# Nanobody design review: a DUF3299 domain-containing protein from Planctomycetota

Target sequence: MVESPVEAPVAEAPAETPPSRLSDQTFDDIKFDIEPDAPFDRSMLTDKVRELDGERIRIRGYILPTAQQRGIKRFVLVRDNQECCFGPGAALYDCILVTMQEGETAEFSVRPVAVEGEFAIDEFVGPDGTTLAIYRLTGEAVE

Starting nanobody, numbered sequentially along the chain: EVQLVESGGGVVQPGGSLRLSCVASRIGYKLNVVAWYRQTPGNQRDWLATITYGGSTNYADSVKGRFTVSRDNAKNTVYLQMNSLRPEDTALYYCRDIVQDYWGQGTLVTVSS

A model of the two together, with the target as the first chain:
């Protein structure tokens, strides 16, 4: 075995794998202050929301209806039975674009579901260049 | 499978008006963020207008002031009111649900004398 007298510090490997811990969150946990109809800016996000970026969470909400009843790979999760209004203002924090990870799907339900998976702050920009949504979730399970 | 269905297209004289409608083919499917596009032969689809579920709207410069997008959520319908029509507005008009990426087959609008 060859001993190295001086090695580069490896202690600051910033890409360390985070623990796969699941934290319970609600839509109140991901709210932030924004005026009605105001364009989104990332500086509006709270520190709490920024810290959730890349973390595994569990959050309950309603699945917006789609064409499929089973085998759903992509859906929108919304805070309550009020319809989500994509676009500027408060609607941005009341919905999450969910994409199920490979090999997983969701089944439509009229009742609230809990979705578990990796949360991300990832802007969905519409054809006019406005931010329509800001939250994504890579779904690992839907209960 | 959900398809969007446009209607209301037709032939109209310059200066005239038409109102297009966009509905979903499946009962229970809620239209979310809806955009209108148009296409002429040999060209890509041009974005015209977008409306969010809550009614916030945005328009392409080419139609601003002449076209109005609106919605009636109780009827799950999105409309495009087209006023002061010009021959260059002749095209196949499509609606699209941006969130789910569903399109319609289009409705033809012809503006000619």
């Amino acid at each position: 075995m060859v001993e190295s007298p001086v090695e580069a510090p490896v202690a600051e490997a910033p890409a360390e794998t985070p623990p796969s811990r699941l934290s319970d969150q609600t839509f109140d946990d991901i709210k932030f202050d924004i005026e009605p109809d105001a364009p989104f800016d990332r500086s509006m996000l709270t520190d709490k929301v920024r810290e959730l970026d890349g973390e595994r969470i569990r959050i309950r909400g309603y699945i917006l209806p789609t064409a499929q009843q089973r085998g759903i790979k992509r859906f929108v999760l919304v805070r309550d039975n009020q319809e989500c209004c994509f676009g500027p203002g408060a609607a941005l924090y009341d919905c999450i674009l969910v994409t199920m990870q490979e090999g997983e799907t969701a089944e439509f339900s009229v009742r609230p579901v809990a979705v578990e998976g990796e949360f991300a702050i990832d802007e969905f920009v519409g054809p006019d260049g406005t931010t329509l949504a800001i939250y994504r979730l890579t779904g690992e399970a839907v209960e | 499978e959900v398809q969007l269905v446009e209607s209301g297209g037709g032939v109209v004289q310059p200066g005239g008006s038409l109102r297009l409608s966009c509905v979903a083919s499946r009962i229970g499917y809620k239209l979310n963020v809806v955009a209108w596009y148009r296409q002429t032969p040999g060209n890509q689809r041009d974005w015209l207008a977008t409306i969010t579920y809550g009614g916030s709207t945005n328009y392409a410069d080419s139609v601003k002031g002449r076209f109005t997008v609106s919605r009636d959520n109780a009827k799950n319908t999105v409309y495009l009111q087209m006023n002061s029509l010009r021959p260059e507005d002749t095209a196949l008009y499509y609606c699209r649900d941006i969130v789910q990426d569903y399109w319609g087959q289009g409705t033809l609008v012809t503006v000619s004398s």

Every structure and outcome here is a computed view of the interface, not a laboratory measurement.

## Trial 1: Tyr29→Lys + Ala35→Ser

Provided Tyr29→Lys + Ala35→Ser is present, the binder's predicted hold on the target loosens sharply. In the starting design, CDR1's Tyr29 rests against target Thr66, and Ala35 only grazes target Pro127. The variant cannot be placed reliably, so its contacts are unknown. Trading an aromatic ring for a flexible, charged chain may be costly, but the edits cannot be separated. The starting design remains the template.

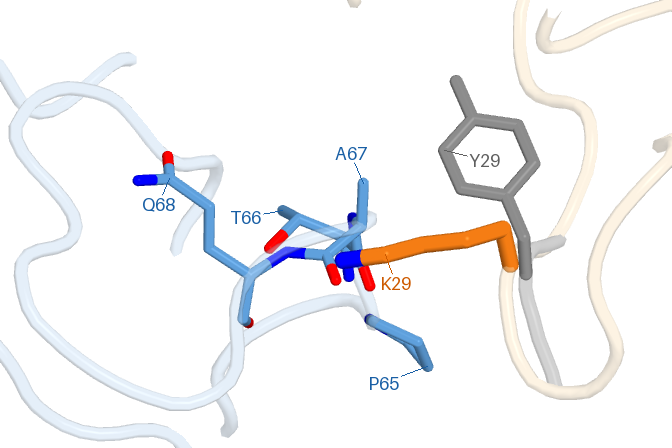
Tyr29→Lys, overlaid on the earlier pose near target Pro65, Thr66, Ala67 and Gln68, with the old side chain gray, the new one orange and the target blue. In every panel, a dashed line is a polar contact in that particular model; only those that persist from model to model count as bonds in the text.

## Trial 2: Leu31→Ile + Val99→Ile

Engineered into the template, Leu31→Ile + Val99→Ile tightens predicted binding. CDR1 position 31 makes no consistent target contact with either residue. In CDR3, Val99 lies against target Phe86, whereas Ile99 meets target Phe124 and hydrogen-bonds through its backbone to target Arg74. Binder Gln100 also reaches target Thr66. The visible changes center on CDR3, though Ile31 could help indirectly by shaping CDR1. Both edits are carried forward.

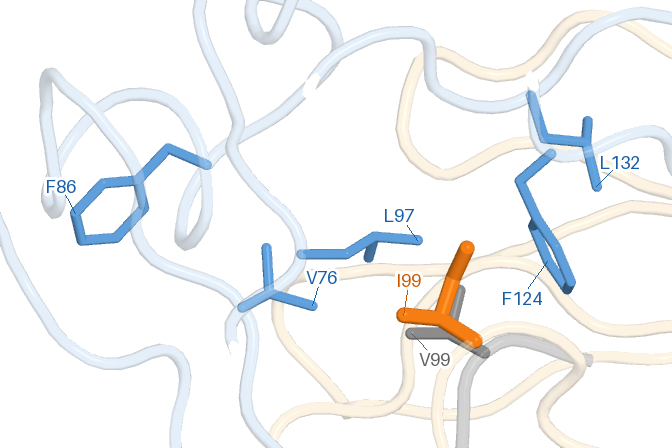
Val99→Ile among target Val76, Phe86, Leu97, Phe124 and Leu132.

## Trial 3: Gly28→Thr + Thr50→Gln

Scoring Gly28→Thr + Thr50→Gln suggests poorer binding. Like the glycine it replaces, Thr28 in CDR1 only brushes the target. In CDR2, Thr50 sits at the edge of target Pro127 and Asp128, while the longer Gln50 presses against Asp128 and hydrogen-bonds to it. Binder Tyr53 also picks up target Cys85. These added contacts do not explain the loss, and the template is unchanged.

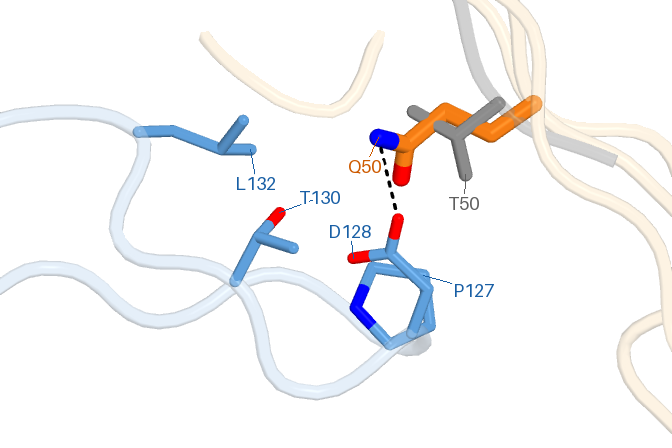
Thr50→Gln beside target Pro127, Asp128, Thr130 and Leu132.

## Trial 4: Gly28→Arg

Gly28→Arg is scored, and the predicted verdict is neutral. Gly28 skims target Pro65, while arginine extends to target Gln69. Meanwhile, binder Gln100 loses target Thr66. Position 28 appears to have room for a long side chain but gains little from it, so the glycine stays.

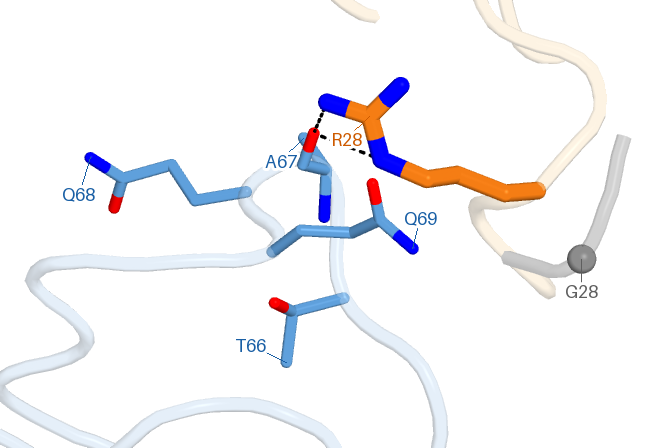
Gly28→Arg near target Thr66, Ala67, Gln68 and Gln69.

## Trial 5: Asn32→Pro

With Asn32→Pro in place, the binder's grip is expected to tighten. The template's Asn32, in CDR1, hardly reaches target Leu64, but proline settles against both Leu64 and Phe86. Its nonpolar ring probably suits these hydrophobic neighbors better than an amide does, and may also stiffen the loop.

Other contacts shift. Binder Gln3 hydrogen-bonds to the backbone of target Ala67, binder Arg26 meets target Gln69, and binder Gln100 moves from target Thr66 to Val76. Binder Tyr29 and Ile98 let go of target Ala67 and Phe124, respectively. Pro32 joins the template.

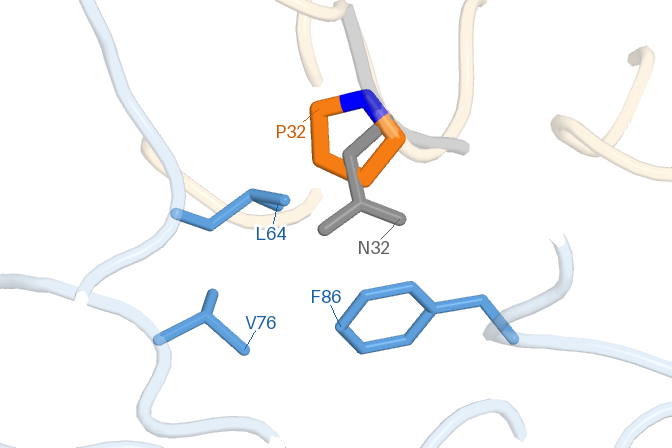
Asn32→Pro with target Leu64, Val76 and Phe86.

## Trial 6: Asn58→Glu + Ile99→Ser

Built into the template, Asn58→Glu + Ile99→Ser greatly weakens predicted binding. CDR2's Asn58 hydrogen-bonds to target Asp128, and glutamate replaces that bond with a close approach of two negative charges. Binder Ile99, in this template, covers target Phe86, Phe124 and Leu132. Serine keeps only Phe86 and loses the backbone hydrogen bond to target Arg74. Charge repulsion and a poorly filled hydrophobic patch are both plausible causes. Neither edit is kept.

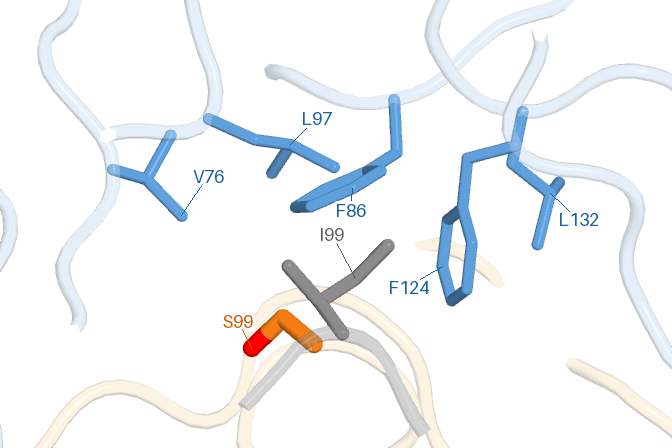
Ile99→Ser among target Val76, Phe86, Leu97, Phe124 and Leu132.

## Trial 7: Tyr53→Arg + Asn58→Trp

Scoring Tyr53→Arg + Asn58→Trp suggests essentially unchanged binding. CDR2 position 53 exchanges contact with target Cys84 for a salt bridge to target Glu83. Trp58 spreads over target Pro88, Asp128, Thr130 and Leu132, hydrogen-bonding to Thr130 instead of Asp128. In CDR3, however, Ile98 loses target Pro127 and Ile99 loses target Leu132. The gains may be offset by these losses, and the template stands.

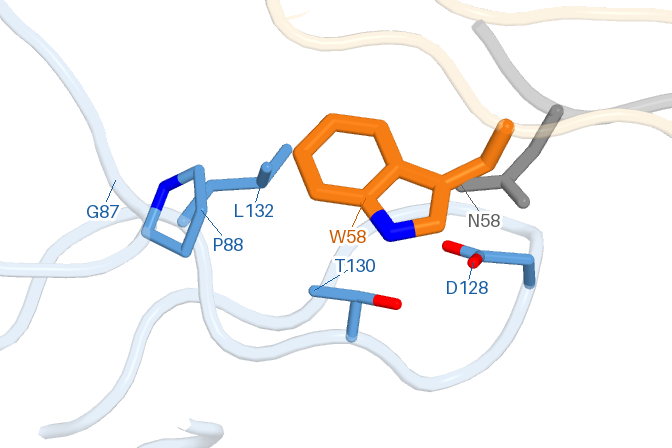
Asn58→Trp beside target Gly87, Pro88, Asp128, Thr130 and Leu132.

## Trial 8: Arg26→Pro + Ile99→Val

For Arg26→Pro + Ile99→Val, the computed verdict is a gain. Pro26 in CDR1 keeps arginine's contact with target Ala67 but gives up Gln69. Val99 retains target Phe86 and the backbone hydrogen bond to target Arg74, while releasing Phe124 and Leu132.

Binder Gln3 leaves target Ala67 and binder Tyr29 returns to it. Binder Lys30 gains target Leu64 and a backbone-to-backbone hydrogen bond with target Pro65. Proline may hold CDR1 in a shape that fits this target loop, although this trial cannot apportion the credit. Both edits enter the template, restoring the original valine at 99.

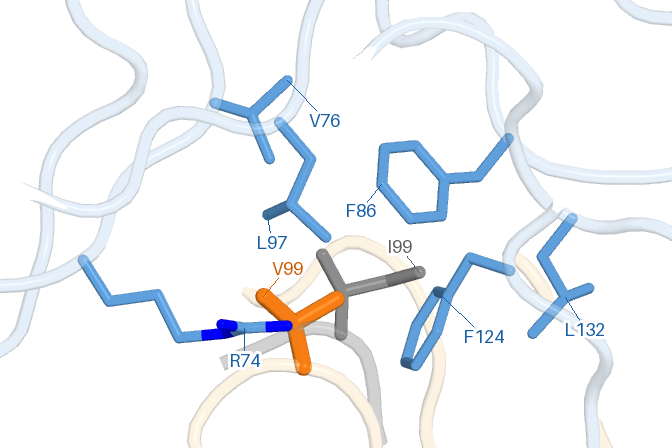
Ile99→Val among target Arg74, Val76, Phe86, Leu97, Phe124 and Leu132.

## Trial 9: Ala35→Trp + Thr52→Met

Once Ala35→Trp + Thr52→Met is introduced, the modelled hold becomes much looser. Both original residues make only glancing contact. Trp35 now presses on target Gly126 and Pro127, and CDR2's Met52 on target Gly87 and Leu132. Yet binder Tyr37 and Ile98 both lose Pro127, and binder Val33 loses Leu132. The larger side chains seem to displace established contacts, and both are discarded.

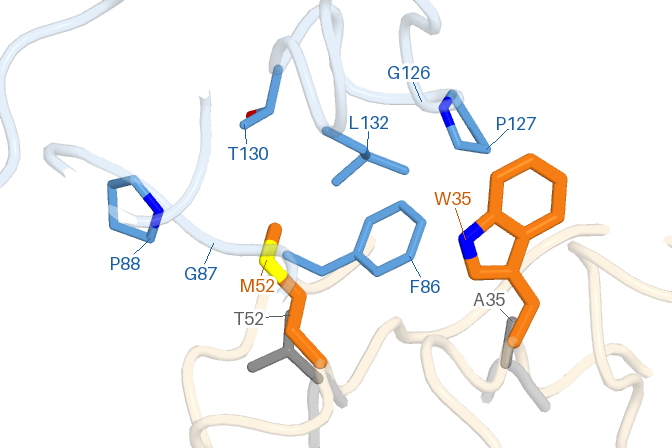
Ala35→Trp + Thr52→Met near target Phe86, Gly87, Gly126, Pro127 and Leu132.

## Trial 10: Pro26→Met + Val99→Leu

Added to the template, Pro26→Met + Val99→Leu markedly loosens predicted binding. Met26 still touches target Ala67. Leu99 extends beyond target Phe86 to Phe124 and Leu132, but lacks valine's backbone hydrogen bond to target Arg74. Binder Gln100 and Lys30 also lose their hydrogen bonds to the backbones of target Arg74 and Pro65, respectively. Wider hydrophobic coverage apparently cannot make up for weaker anchoring of both loops. The template keeps Pro26 and Val99.

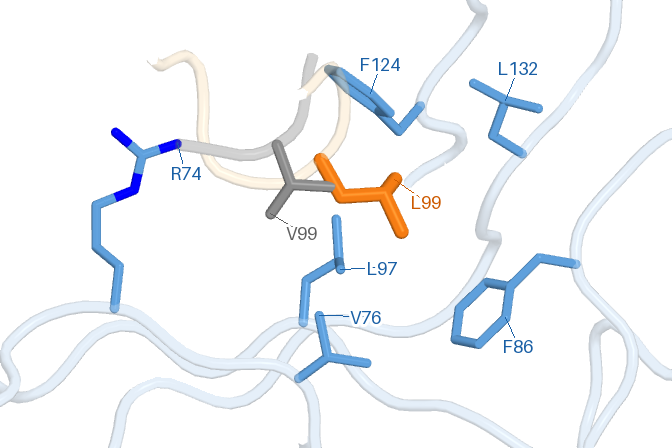
Val99→Leu among target Arg74, Val76, Phe86, Leu97, Phe124 and Leu132.

## Trial 11: Pro32→Tyr + Thr52→Tyr

Modelling Pro32→Tyr + Thr52→Tyr points to about the same binding. Tyr32 keeps target Leu64 and Phe86 and trades Cys84 for Pro65, hydrogen-bonding to its backbone. Where Thr52 is marginal, Tyr52 covers target Phe86, Gly87 and Leu132 and hydrogen-bonds to Asp128. Against this, binder Pro26 and Tyr29 lose target Ala67, and binder Lys30 loses target Leu64. Both rings seem to fit, at some cost elsewhere in CDR1, and neither is adopted.

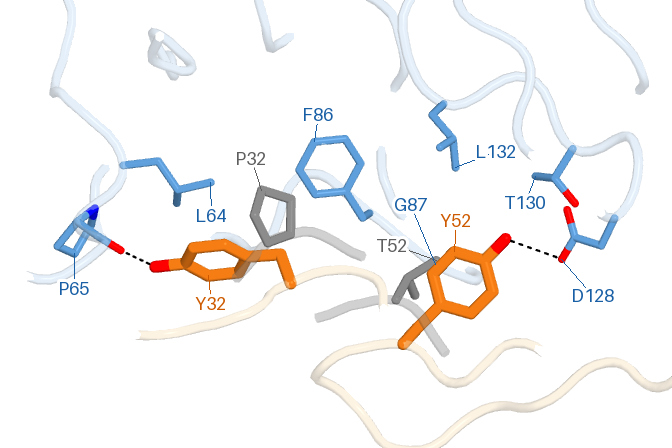
Pro32→Tyr + Thr52→Tyr with target Leu64, Pro65, Phe86, Gly87, Asp128 and Leu132.

## Trial 12: Gly28→Asp + Tyr53→Leu

Gly28→Asp + Tyr53→Leu receives a predicted verdict of neutral. Asp28 adds a hydrogen bond to target Gln69, beyond glycine's reach. Leu53 gives up tyrosine's contact with target Cys84 and only skirts Leu64 and Glu83. Either the effects cancel or neither contact matters much, and the second reading fits the neutral results with arginine at each position. The template is retained.

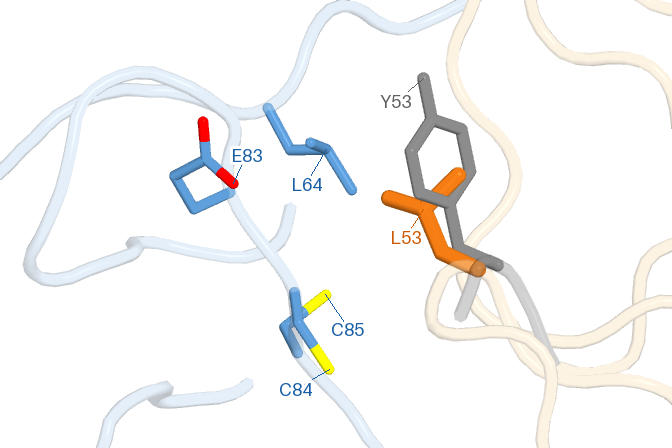
Tyr53→Leu near target Leu64, Glu83, Cys84 and Cys85.

## Trial 13: Pro26→Phe + Asn58→Arg

Provided Pro26→Phe + Asn58→Arg is present, the predicted hold loosens. Phe26 touches target Thr66 as well as Ala67. Arg58 turns asparagine's hydrogen bond with target Asp128 into a salt bridge and adds a hydrogen bond to Thr130. However, binder Tyr29, Lys30 and Tyr37 lose target Ala67, Pro65 and Pro127, respectively. The charge pairing looks favorable, so removing the proline is the likelier cost, though it is not isolated. Both edits are dropped.

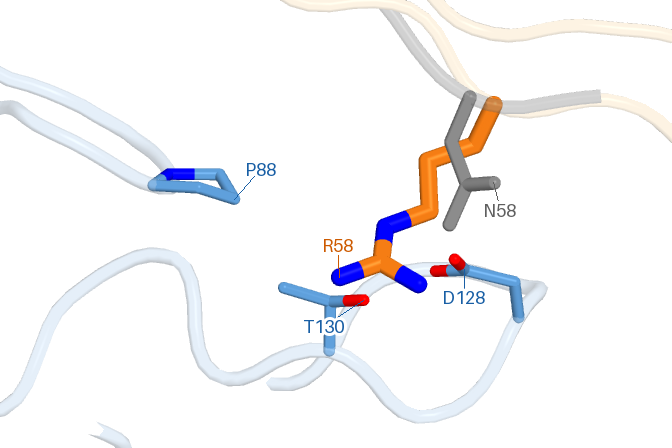
Asn58→Arg beside target Pro88, Asp128 and Thr130.

## Trial 14: Ser56→Thr + Tyr102→Ala

Engineered into the template, Ser56→Thr + Tyr102→Ala weakens computed binding. In CDR2, threonine firms up serine's faint contact with target Pro88. In CDR3, alanine removes tyrosine's light touch on target Ala67 and Gln68. Such small contact changes explain little, although the tyrosine may support the binder's own loops. The template stays as it is.

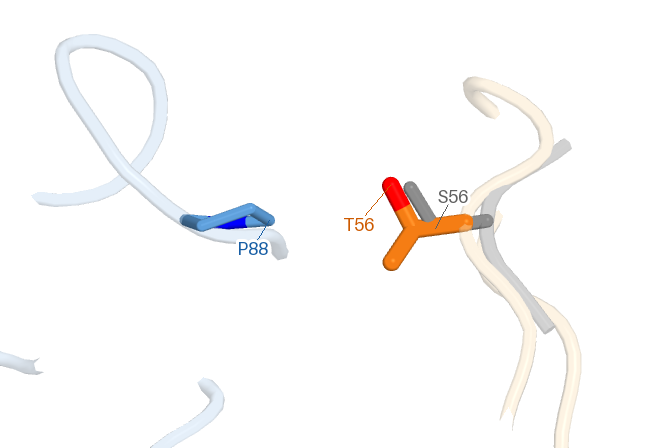
Ser56→Thr next to target Pro88.

## Trial 15: Tyr29→Thr + Gln100→Asn

Scoring Tyr29→Thr + Gln100→Asn suggests far poorer binding. Tyr29 lies across target Thr66 and Ala67, which the smaller threonine scarcely reaches. Gln100 hydrogen-bonds to the backbone of target Arg74, and asparagine, one methylene shorter, loses that bond. Reach probably matters at one or both sites. As in trial 1, a large loss accompanies removal of the ring at 29, again alongside a second edit. Neither edit is carried forward.

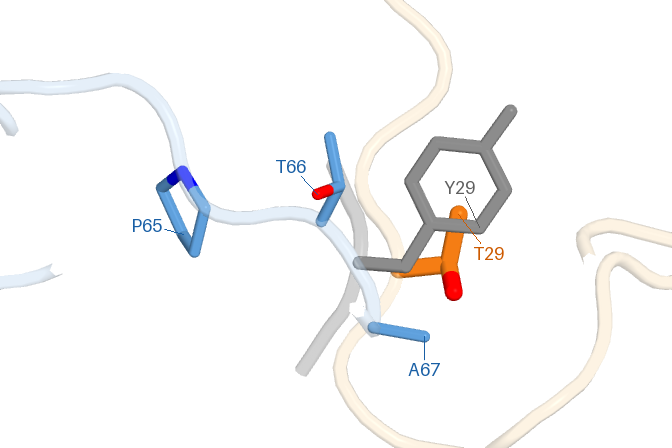
Tyr29→Thr near target Pro65, Thr66 and Ala67.

## Trial 16: Gly28→His + Pro32→Phe

Scored together, Gly28→His + Pro32→Phe yields a large predicted loss. His28 gains a hydrogen bond to the backbone of target Thr66. Phe32 keeps target Leu64 and Phe86 but loses Cys84. Binder Tyr29 slips off target Ala67, and binder Gln100 loses its bond to target Arg74. Bulk alone is an unlikely cause, since trial 11 tolerates Tyr32. Phenylalanine may offer neither proline's rigidity nor tyrosine's hydrogen bond, or His28 may disturb the loop. The template is unchanged.

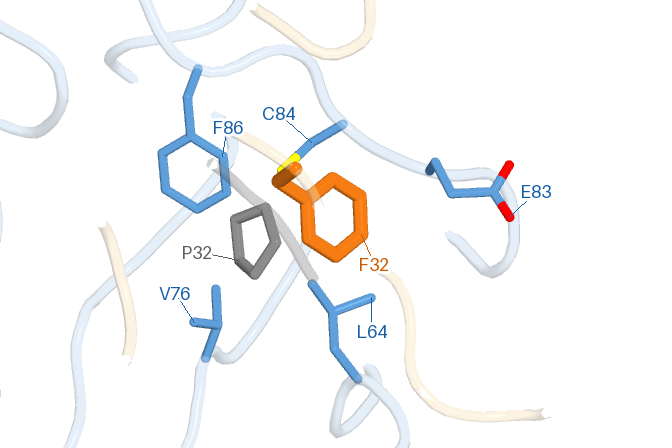
Pro32→Phe with target Leu64, Val76, Glu83, Cys84 and Phe86.

## Trial 17: Pro26→Leu

With Pro26→Leu alone, the binder's hold is predicted to loosen sharply. Leucine touches target Ala67 just as proline does, and binder Thr52 even gains target Phe86, so contacts do not account for the drop. This single edit isolates the value of Pro26. Together with the methionine and phenylalanine variants, it suggests that proline's backbone constraint matters more than hydrophobic contact. Pro26 stays.

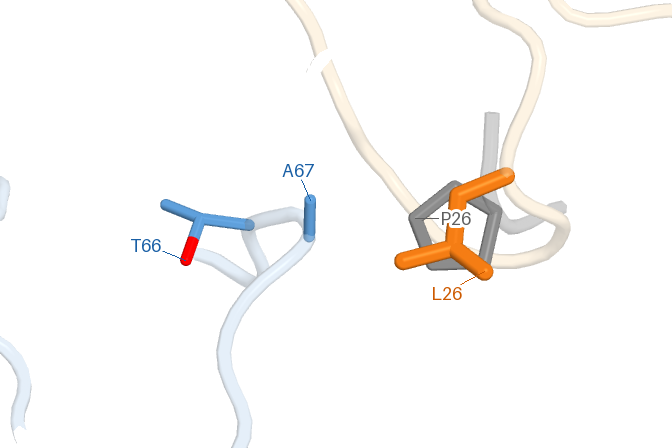
Pro26→Leu beside target Thr66 and Ala67.

## The resulting design

The best design is the template from trial 8, which differs from the start by Arg26→Pro + Leu31→Ile + Asn32→Pro. Its interface is modelled with confidence, and its predicted binding is far better than the starting design's.

Final sequence: EVQLVESGGGVVQPGGSLRLSCVASPIGYKIPVVAWYRQTPGNQRDWLATITYGGSTNYADSVKGRFTVSRDNAKNTVYLQMNSLRPEDTALYYCRDIVQDYWGQGTLVTVSS

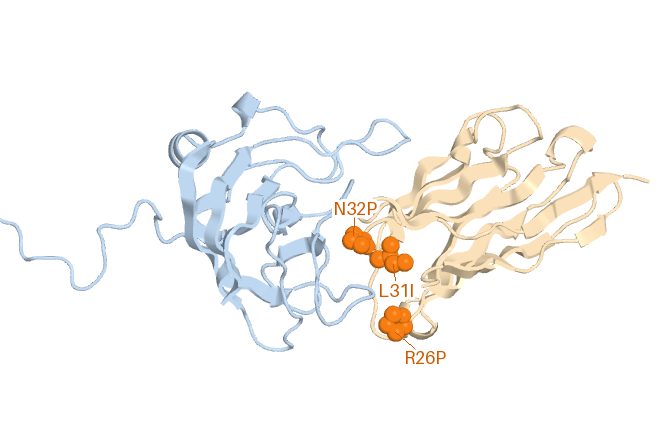
The final complex, with the target pale blue, the binder pale orange and the side chains that differ from the start as orange spheres.

## What this target wants from a binder

Along the target's Leu64–Ala67 loop, the predictions favor a conformationally restrained CDR1. Single edits support proline at binder positions 26 and 32. Between them, Tyr29 provides a broad ring against target Thr66 and Ala67, and Lys30 pairs its backbone with target Pro65.

Around target Phe86, Phe124, Pro127 and Leu132, they favor compact hydrophobic side chains: binder Pro32, Val33, Ile98 and a β-branched valine or isoleucine at 99. Binder Val99 and Gln100 also hydrogen-bond to target Arg74. Framework Tyr37 and Trp47 cover target Pro127, while binder position 58 offers a hydrogen-bond donor to target Asp128 or Thr130.

The predictions argue most directly against replacing Pro26. Paired edits also warn against a negative charge at binder position 58, serine or leucine at 99, tryptophan at 35, and smaller side chains at 29, 100 or 102. Binder positions 28 and 53 tolerate some substitutions without a net gain. Added contacts and salt bridges do not reliably improve predicted binding, so the existing fit of CDR1 and CDR3 deserves priority.